# Side-chain changes in a minibinder against a methyltransferase DNA binding domain

The surface covered by the binder consisted of a helical face, where arginines lay beside small and hydrophobic residues, and an adjoining stretch of loop. It belonged to a methylated-DNA-[protein]-cysteine S-methyltransferase DNA binding domain-containing protein from Actinomycetes.

Target sequence: MPEYAERVLGVAELIPSGRVMTYGDVAEWLAGEEPPSGEDPPGTGGRRTVGGPRQVGRVMALYGGAVPWWRVVRADGQFLPGSELRAMAHYREEGTPLREAARSAEGHVPRLDMRRARWDGSDPGAGG

Starting minibinder, 87 residues: MSEAEYIAERTKEAVKEKSGSDDVDVSAEQLNESENPVYEITIEFDGKEYYIILKLDPLHAYYSSDEGPFRIKFDDNGNVIEFEFVQ

The predicted pose of the binder on its target:
Amino acid sequence: MPEYAERVLGVAELIPSGRVMTYGDVAEWLAGEEPPSGEDPPGTGGRRTVGGPRQVGRVMALYGGAVPWWRVVRADGQFLPGSELRAMAHYREEGTPLREAARSAEGHVPRLDMRRARWDGSDPGAGG
Amino acid sequence: MSEAEYIAERTKEAVKEKSGSDDVDVSAEQLNESENPVYEITIEFDGKEYYIILKLDPLHAYYSSDEGPFRIKFDDNGNVIEFEFVQ
Repeated sequence: MPEYAERVLGVAELIPSGRVMTYGDVAEWLAGEEPPSGEDPPGTGGRRTVGGPRQVGRVMALYGGAVPWWRVVRADGQFLPGSELRAMAHYREEGTPLREAARSAEGHVPRLDMRRARWDGSDPGAGG
Repeated sequence: MSEAEYIAERTKEAVKEKSGSDDVDVSAEQLNESENPVYEITIEFDGKEYYIILKLDPLHAYYSSDEGPFRIKFDDNGNVIEFEFVQ
């Protein structure tokens, strides 16, 4: 597994129960962790490969099955198509804030309440 | 026709139908060499480029950029079964 992929999955593991990050939030987190580019370790799959949400999404699809994948989400709070029921079960179990779905053509699937659910990266201190 | 080409054609048809635009190009690339294929679908229409990450088996997972103008669902064979624009 590429080293970048391991780092993406590591961030997903850090997200507290009941909170989420967007694909872009994960990418920004990783960019903030990297040392200056002049210190990049050799063989890391390229220097701090500038991943946006696209690259994070690729990692989650390829390798995310064993991590809290439901905690990495779209910025608009929409559930991932095809995984709505599984994600909903996790959100309800974890108390992740949801909001009323807009009446769309097909789904009444709730959206995440991103204002309340989005984790800013601060450790609340309880988990250390 | 490869499975990636099939998925791209189905996606292109859906985008054209729903958007009403003929200026639509779609490509798809398989990202892995696994029995559980993951595809990256690149959609270009109205001068914009969108990305869909599709995982067919066992989950239909759609991973994209933080924002996207639409929501697409695929069946087990890579056919588009739902398409809508979202805000």

All structures and binding outcomes described here were computed, not measured. Each trial was made on the best design so far and compared with it.

## Trial 1: E40L/L59E

Binder E40, on strand 2, formed salt bridges with target R54 and R58, while L59, on strand 4, rested against target R86. The predicted outcome was a large loss of affinity, and the pair was dropped. No reliable pose emerged. Removing the acid beside two arginines was a plausible cause, though L59E may have contributed.

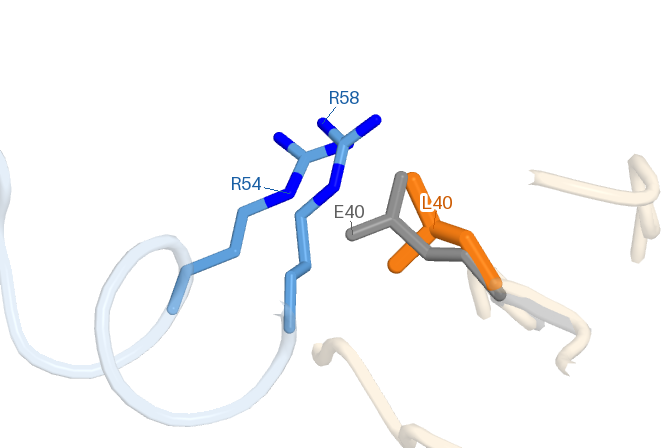
E40L laid onto the earlier pose by target R54 and R58, with the old side chain gray, the new one orange and target residues blue. These views use one predicted model apiece and draw its polar contacts as dashes; the text counts only contacts that most of the models share.

## Trial 2: P58E

Binder P58 sat in a loop without a consistent target contact. After P58E, the binder was predicted to hold on more tightly, and the change was carried forward. The glutamate only grazed target R86, but attraction between their opposite charges probably helped.

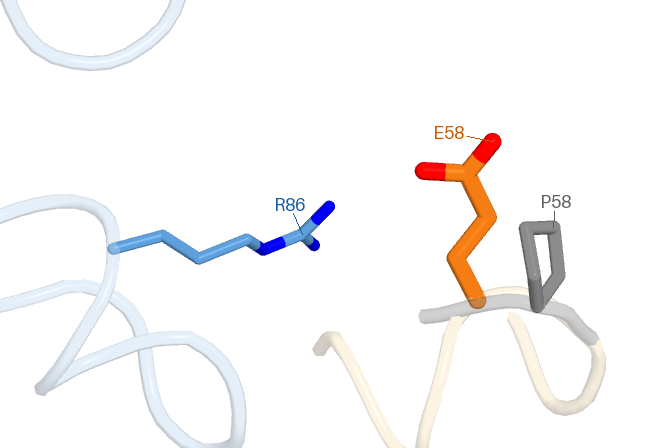
P58E beside target R86.

## Trial 3: Q87N

Q87, the binder's last residue, had no lasting contact with the target. The binder with Q87N was a comparable predicted hit to the best design so far, which stayed in place. The shorter amide found no partner either.

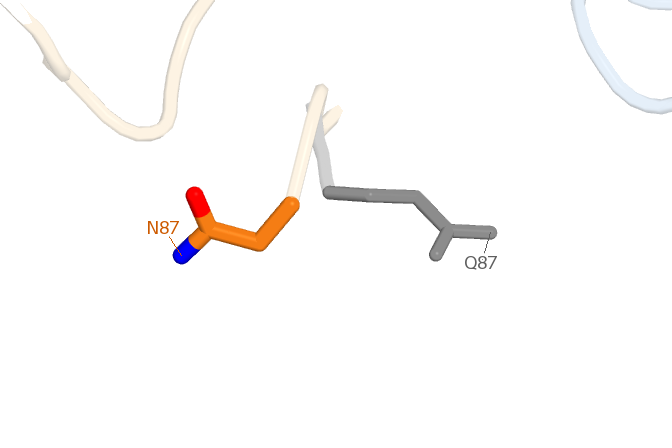
Q87N, with no target residue near enough to draw.

## Trial 4: K55L

Binder K55, on strand 3, hydrogen-bonded to the backbone of target A61. The prediction was a loss of affinity, so lysine stayed. Leucine lay against target A61 but could not donate that bond, and the nonpolar contact apparently did not compensate.

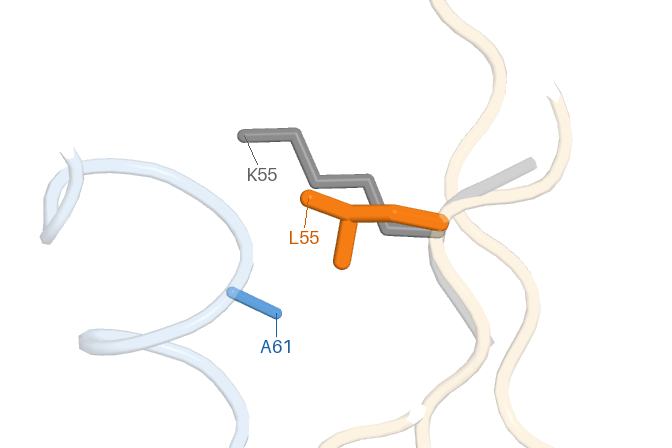
K55L beside target A61.

## Trial 5: I53Y/H60A

Binder I53, on strand 3, covered target G57, R58 and A61, while H60, on strand 4, brushed target P81 and G82. With both changes, the modelled hold was tighter, and both were kept.

Y53 retained the isoleucine's contacts and added packing and a hydrogen bond with target R54, while A60 settled against target L80. These gains seemingly outweighed two losses: the salt bridge from binder E40 to target R58, and the bond from binder K55 to the target backbone. Neither change could be credited alone.

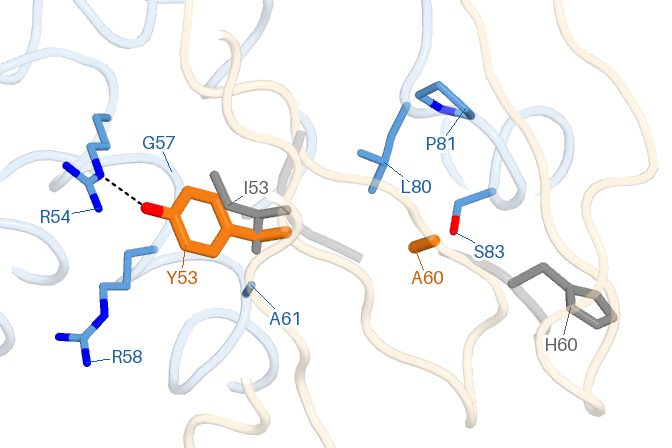
I53Y/H60A among target R54, G57, R58, A61, L80 and P81.

## Trial 6: A61I/K73M

Binder A61, on strand 4, shared a backbone-to-backbone hydrogen bond with target P81. Binder K73, on strand 5, leaned on that proline and formed a salt bridge with target E84. This variant was a weaker predicted hit and was set aside.

I61 kept the backbone bond and pressed against the proline, but M73 only skimmed target G82, and binder Y53 lost its packing with target R54. Either the missing charge or the added bulk could have been responsible.

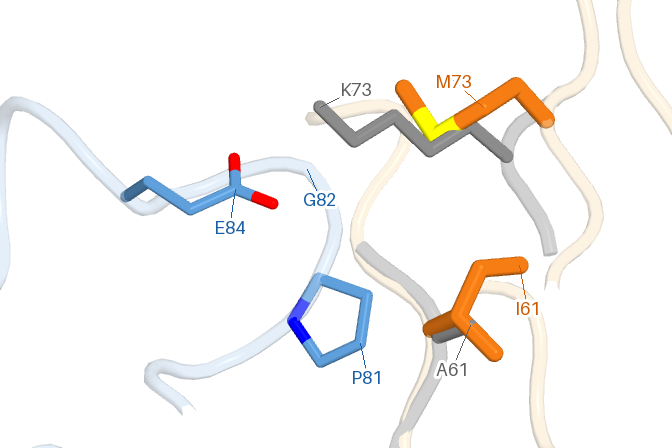
A61I/K73M near target P81, G82 and E84.

## Trial 7: Y63F/K73A

Binder Y63, on strand 4, lay against target R74 and P81, and binder K73 engaged target P81 and E84. Predicted affinity fell, and neither change was kept. F63 made only glancing contact with target Y23 and G57, and A73 had no stable partner. Losing the salt bridge and the packing around the proline probably mattered, in unknown shares.

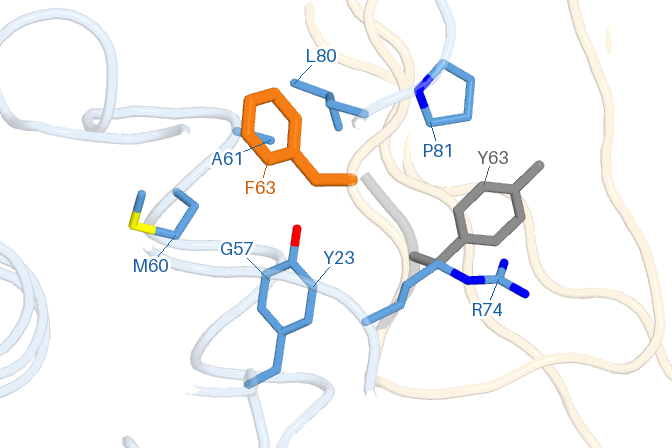
Y63F with surrounding target residues, including Y23, G57, R74 and P81.

## Trial 8: A61V

Binder A61, bonded through its backbone to target P81, was changed alone. After A61V, the binder was expected to hold on more loosely, so alanine stayed.

Valine kept the bond and touched the proline, but binder Y53 lost its hydrogen bond and packing with target R54, and binder A60 left target L80. As with isoleucine, a branched side chain here may have nudged the binder's sheet out of position.

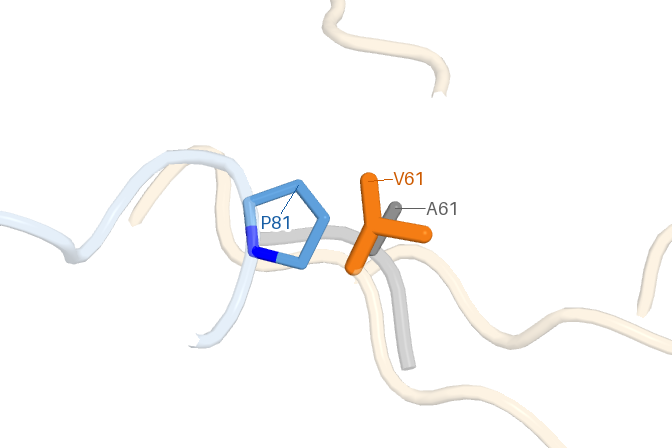
A61V beside target P81.

## Trial 9: Y53I/A60Q

Binder Y53 hydrogen-bonded to target R54 and lay across that residue, G57, R58 and A61, while binder A60 met target L80. The variant was computed to be a weaker hit and was not kept.

I53 reached only target R58 and A61. Q60 stayed against target L80 and hydrogen-bonded to target S83. The E40 and K55 bonds lost in trial 5 returned, but binder V38 parted from target A61. Removal of the broad tyrosine ring was a likely cause, though not an isolated one.

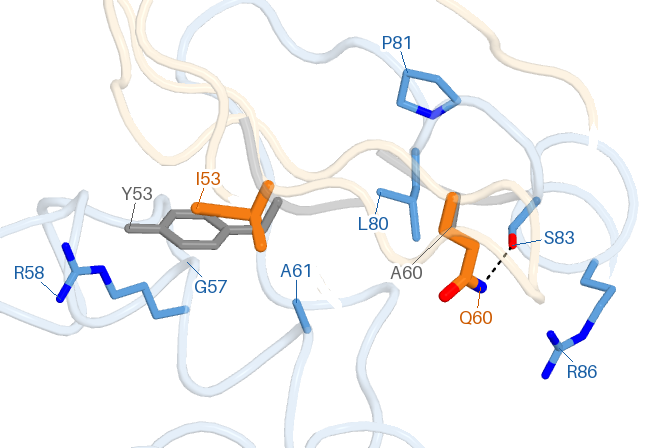
Y53I/A60Q with target residues including R58, A61, L80 and S83.

## Trial 10: E40W/E58S

Binder E40 and E58 by now formed salt bridges with target R54 and R86, respectively. A large loss of affinity was predicted, and both glutamates stayed. The variant could not be placed on the target with confidence. It had lost two acids facing arginines, and the bulky tryptophan may also have fitted poorly.

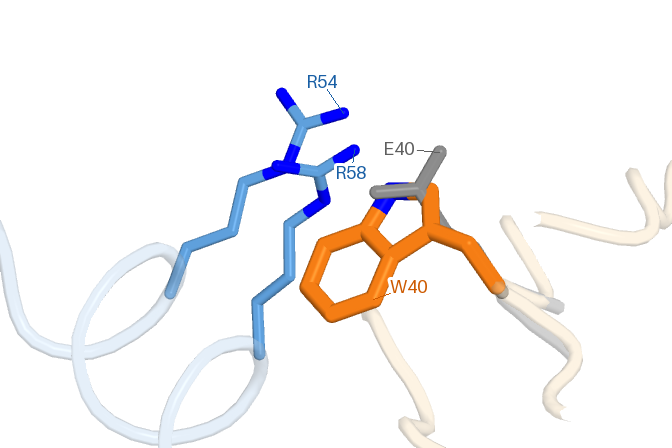
E40W laid onto the earlier pose by target R54 and R58.

## Trial 11: Q87N

Binder Q87, still without a regular target contact, was shortened again, now in a design carrying I53Y/H60A. The binder was predicted to hold on more tightly than the best design so far, and N87 was carried forward. It made only faint contact with target D76 and R111, too little to explain the gain or the difference from trial 3.

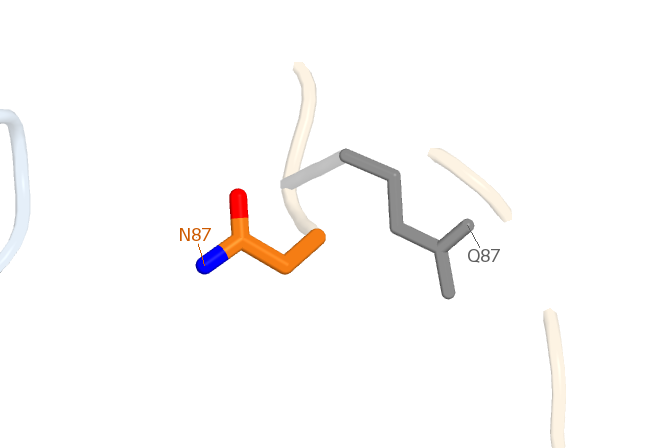
Q87N with the old binder laid onto the new pose and no target residue near enough to draw.

## Trial 12: R71Y

Binder R71, on strand 5, hydrogen-bonded to target Q78 and the backbone of F79, lay against target Q78 and P81, and formed a salt bridge with target E84. The binder with R71Y was a weaker predicted hit and was dropped.

Tyrosine preserved the packing and hydrogen-bonded to target E84. Its neutral hydroxyl presumably could not replace arginine's charge and multiple hydrogen-bond donors.

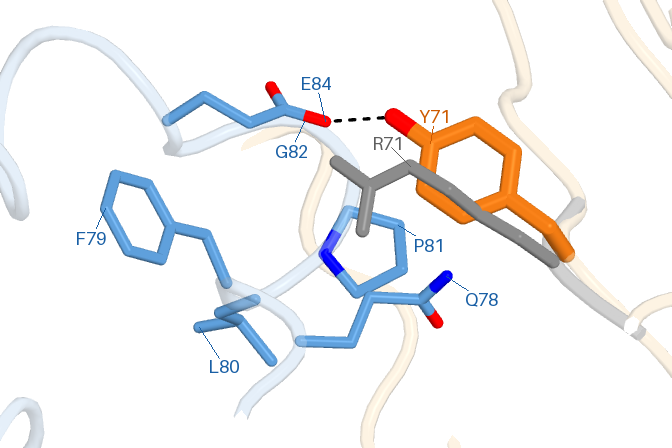
R71Y among target Q78, F79, P81 and E84.

## Trial 13: F70Y

Binder F70, on strand 5, hydrogen-bonded through its own backbone to target R74. Predicted affinity dropped sharply, so phenylalanine stayed. Y70 lost the bond and scarcely reached that arginine. The extra hydroxyl may have displaced the strand, but the contacts did not fully explain so large an effect.

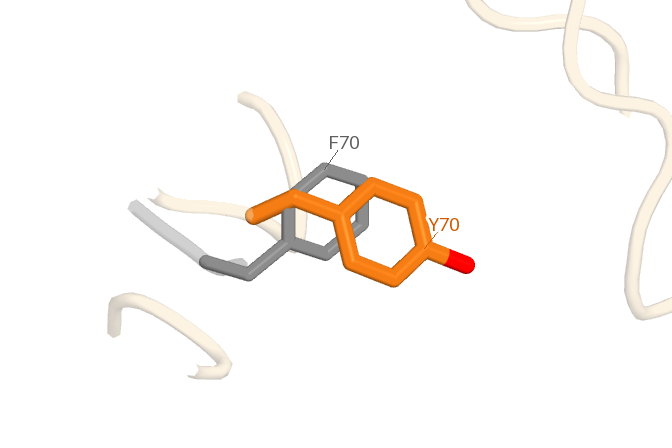
F70Y, with no target residue close enough to show.

## Trial 14: Y53F

Binder Y53 hydrogen-bonded to both the side chain and backbone of target R54 and spread over target R54, G57, R58 and A61. After Y53F, the modelled hold was looser, and tyrosine was retained. Phenylalanine kept all the packing partners but lost the hydrogen bonds, suggesting that the hydroxyl itself contributed.

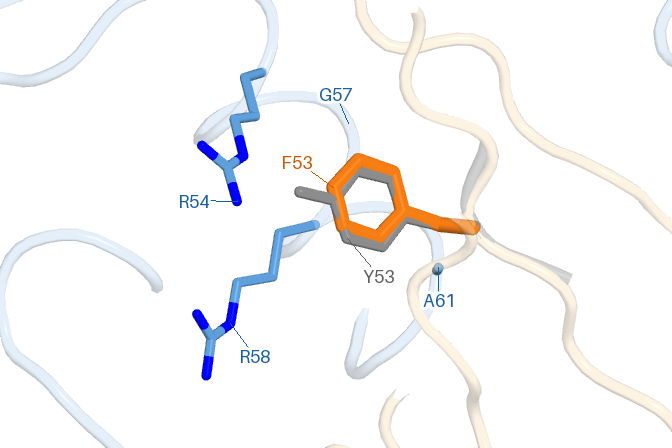
Y53F against target R54, G57, R58 and A61.

## Trial 15: E40M

Binder E40, salt-bridged to target R54, was replaced on its own. The variant was a far weaker predicted hit and was discarded. Methionine only brushed the arginine, binder Y53 lost a hydrogen bond to it, and binder R71 no longer lay against target Q78. Together with the leucine and tryptophan variants, this pointed to a need for negative charge here.

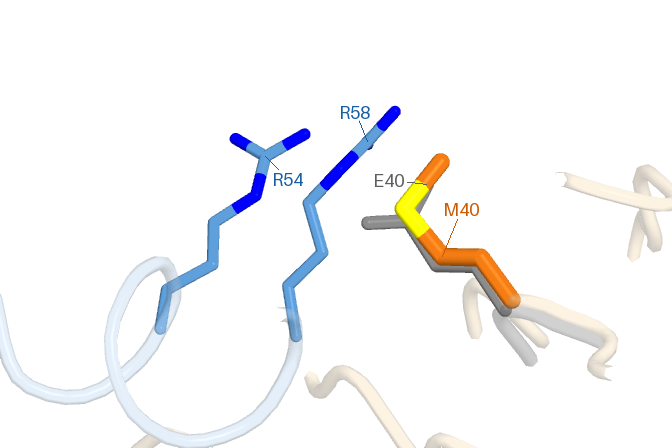
E40M near target R54 and R58.

## Trial 16: G68Q/K73R

Binder G68, in a loop, bonded through its backbone to target R74, while binder K73 touched target P81 and paired with target E84. The predicted outcome was lower affinity, and the pair was not adopted.

Q68 barely reached the arginine, and R73 kept the salt bridge without the proline contact. The loop may have needed glycine's backbone freedom, or lysine may have packed better.

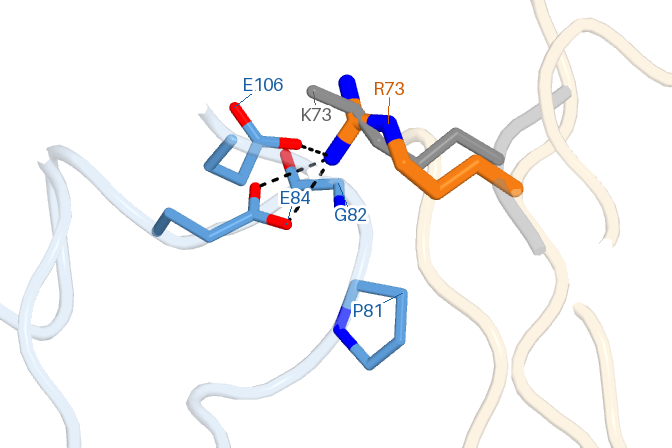
K73R near target P81, G82, E84 and E106.

## The design with I53Y/P58E/H60A/Q87N

The best design overall carried these four changes. It had a confidently modelled interface and was predicted to bind far better than the start.

Final sequence: MSEAEYIAERTKEAVKEKSGSDDVDVSAEQLNESENPVYEITIEFDGKEYYIYLKLDELAAYYSSDEGPFRIKFDDNGNVIEFEFVN

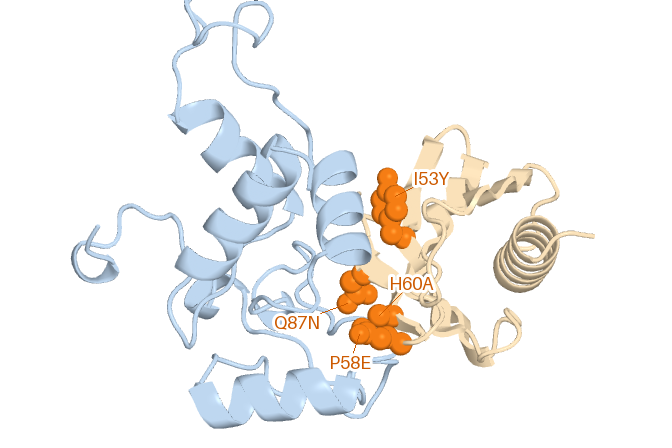
The final complex, with the target pale blue, the binder pale orange and the changed side chains as orange spheres.

## What the predictions favored

On the helical face, the predictions favored a glutamate at binder position 40 and a tyrosine at 53, both engaging target R54. Nearby, binder L31 and V38 covered target L62, though neither was varied.

Around target L80 and P81, the preferred binder had alanines at 60 and 61, with direct evidence for small size only at 61. Charges were complementary: binder R71 and K73 faced target E84, and binder E58 faced target R86. Target R74 was met by the ring of binder Y63 and the backbones of G68 and F70, while the untested binder D66 bonded to target T22, Y23, G24 and A75. The benefit of binder N87 depended on context and remained unexplained.

The predictions argued most strongly against hydrophobic replacements for binder E40 and a hydroxyl on F70. They also disfavored branching at 61, removing the Y53 hydroxyl, tyrosine at 71 and, in an early design, leucine at 55. Changes to binder L59, Y63, G68 and K73 lowered predicted affinity but were tried only in pairs, so their individual roles stayed uncertain.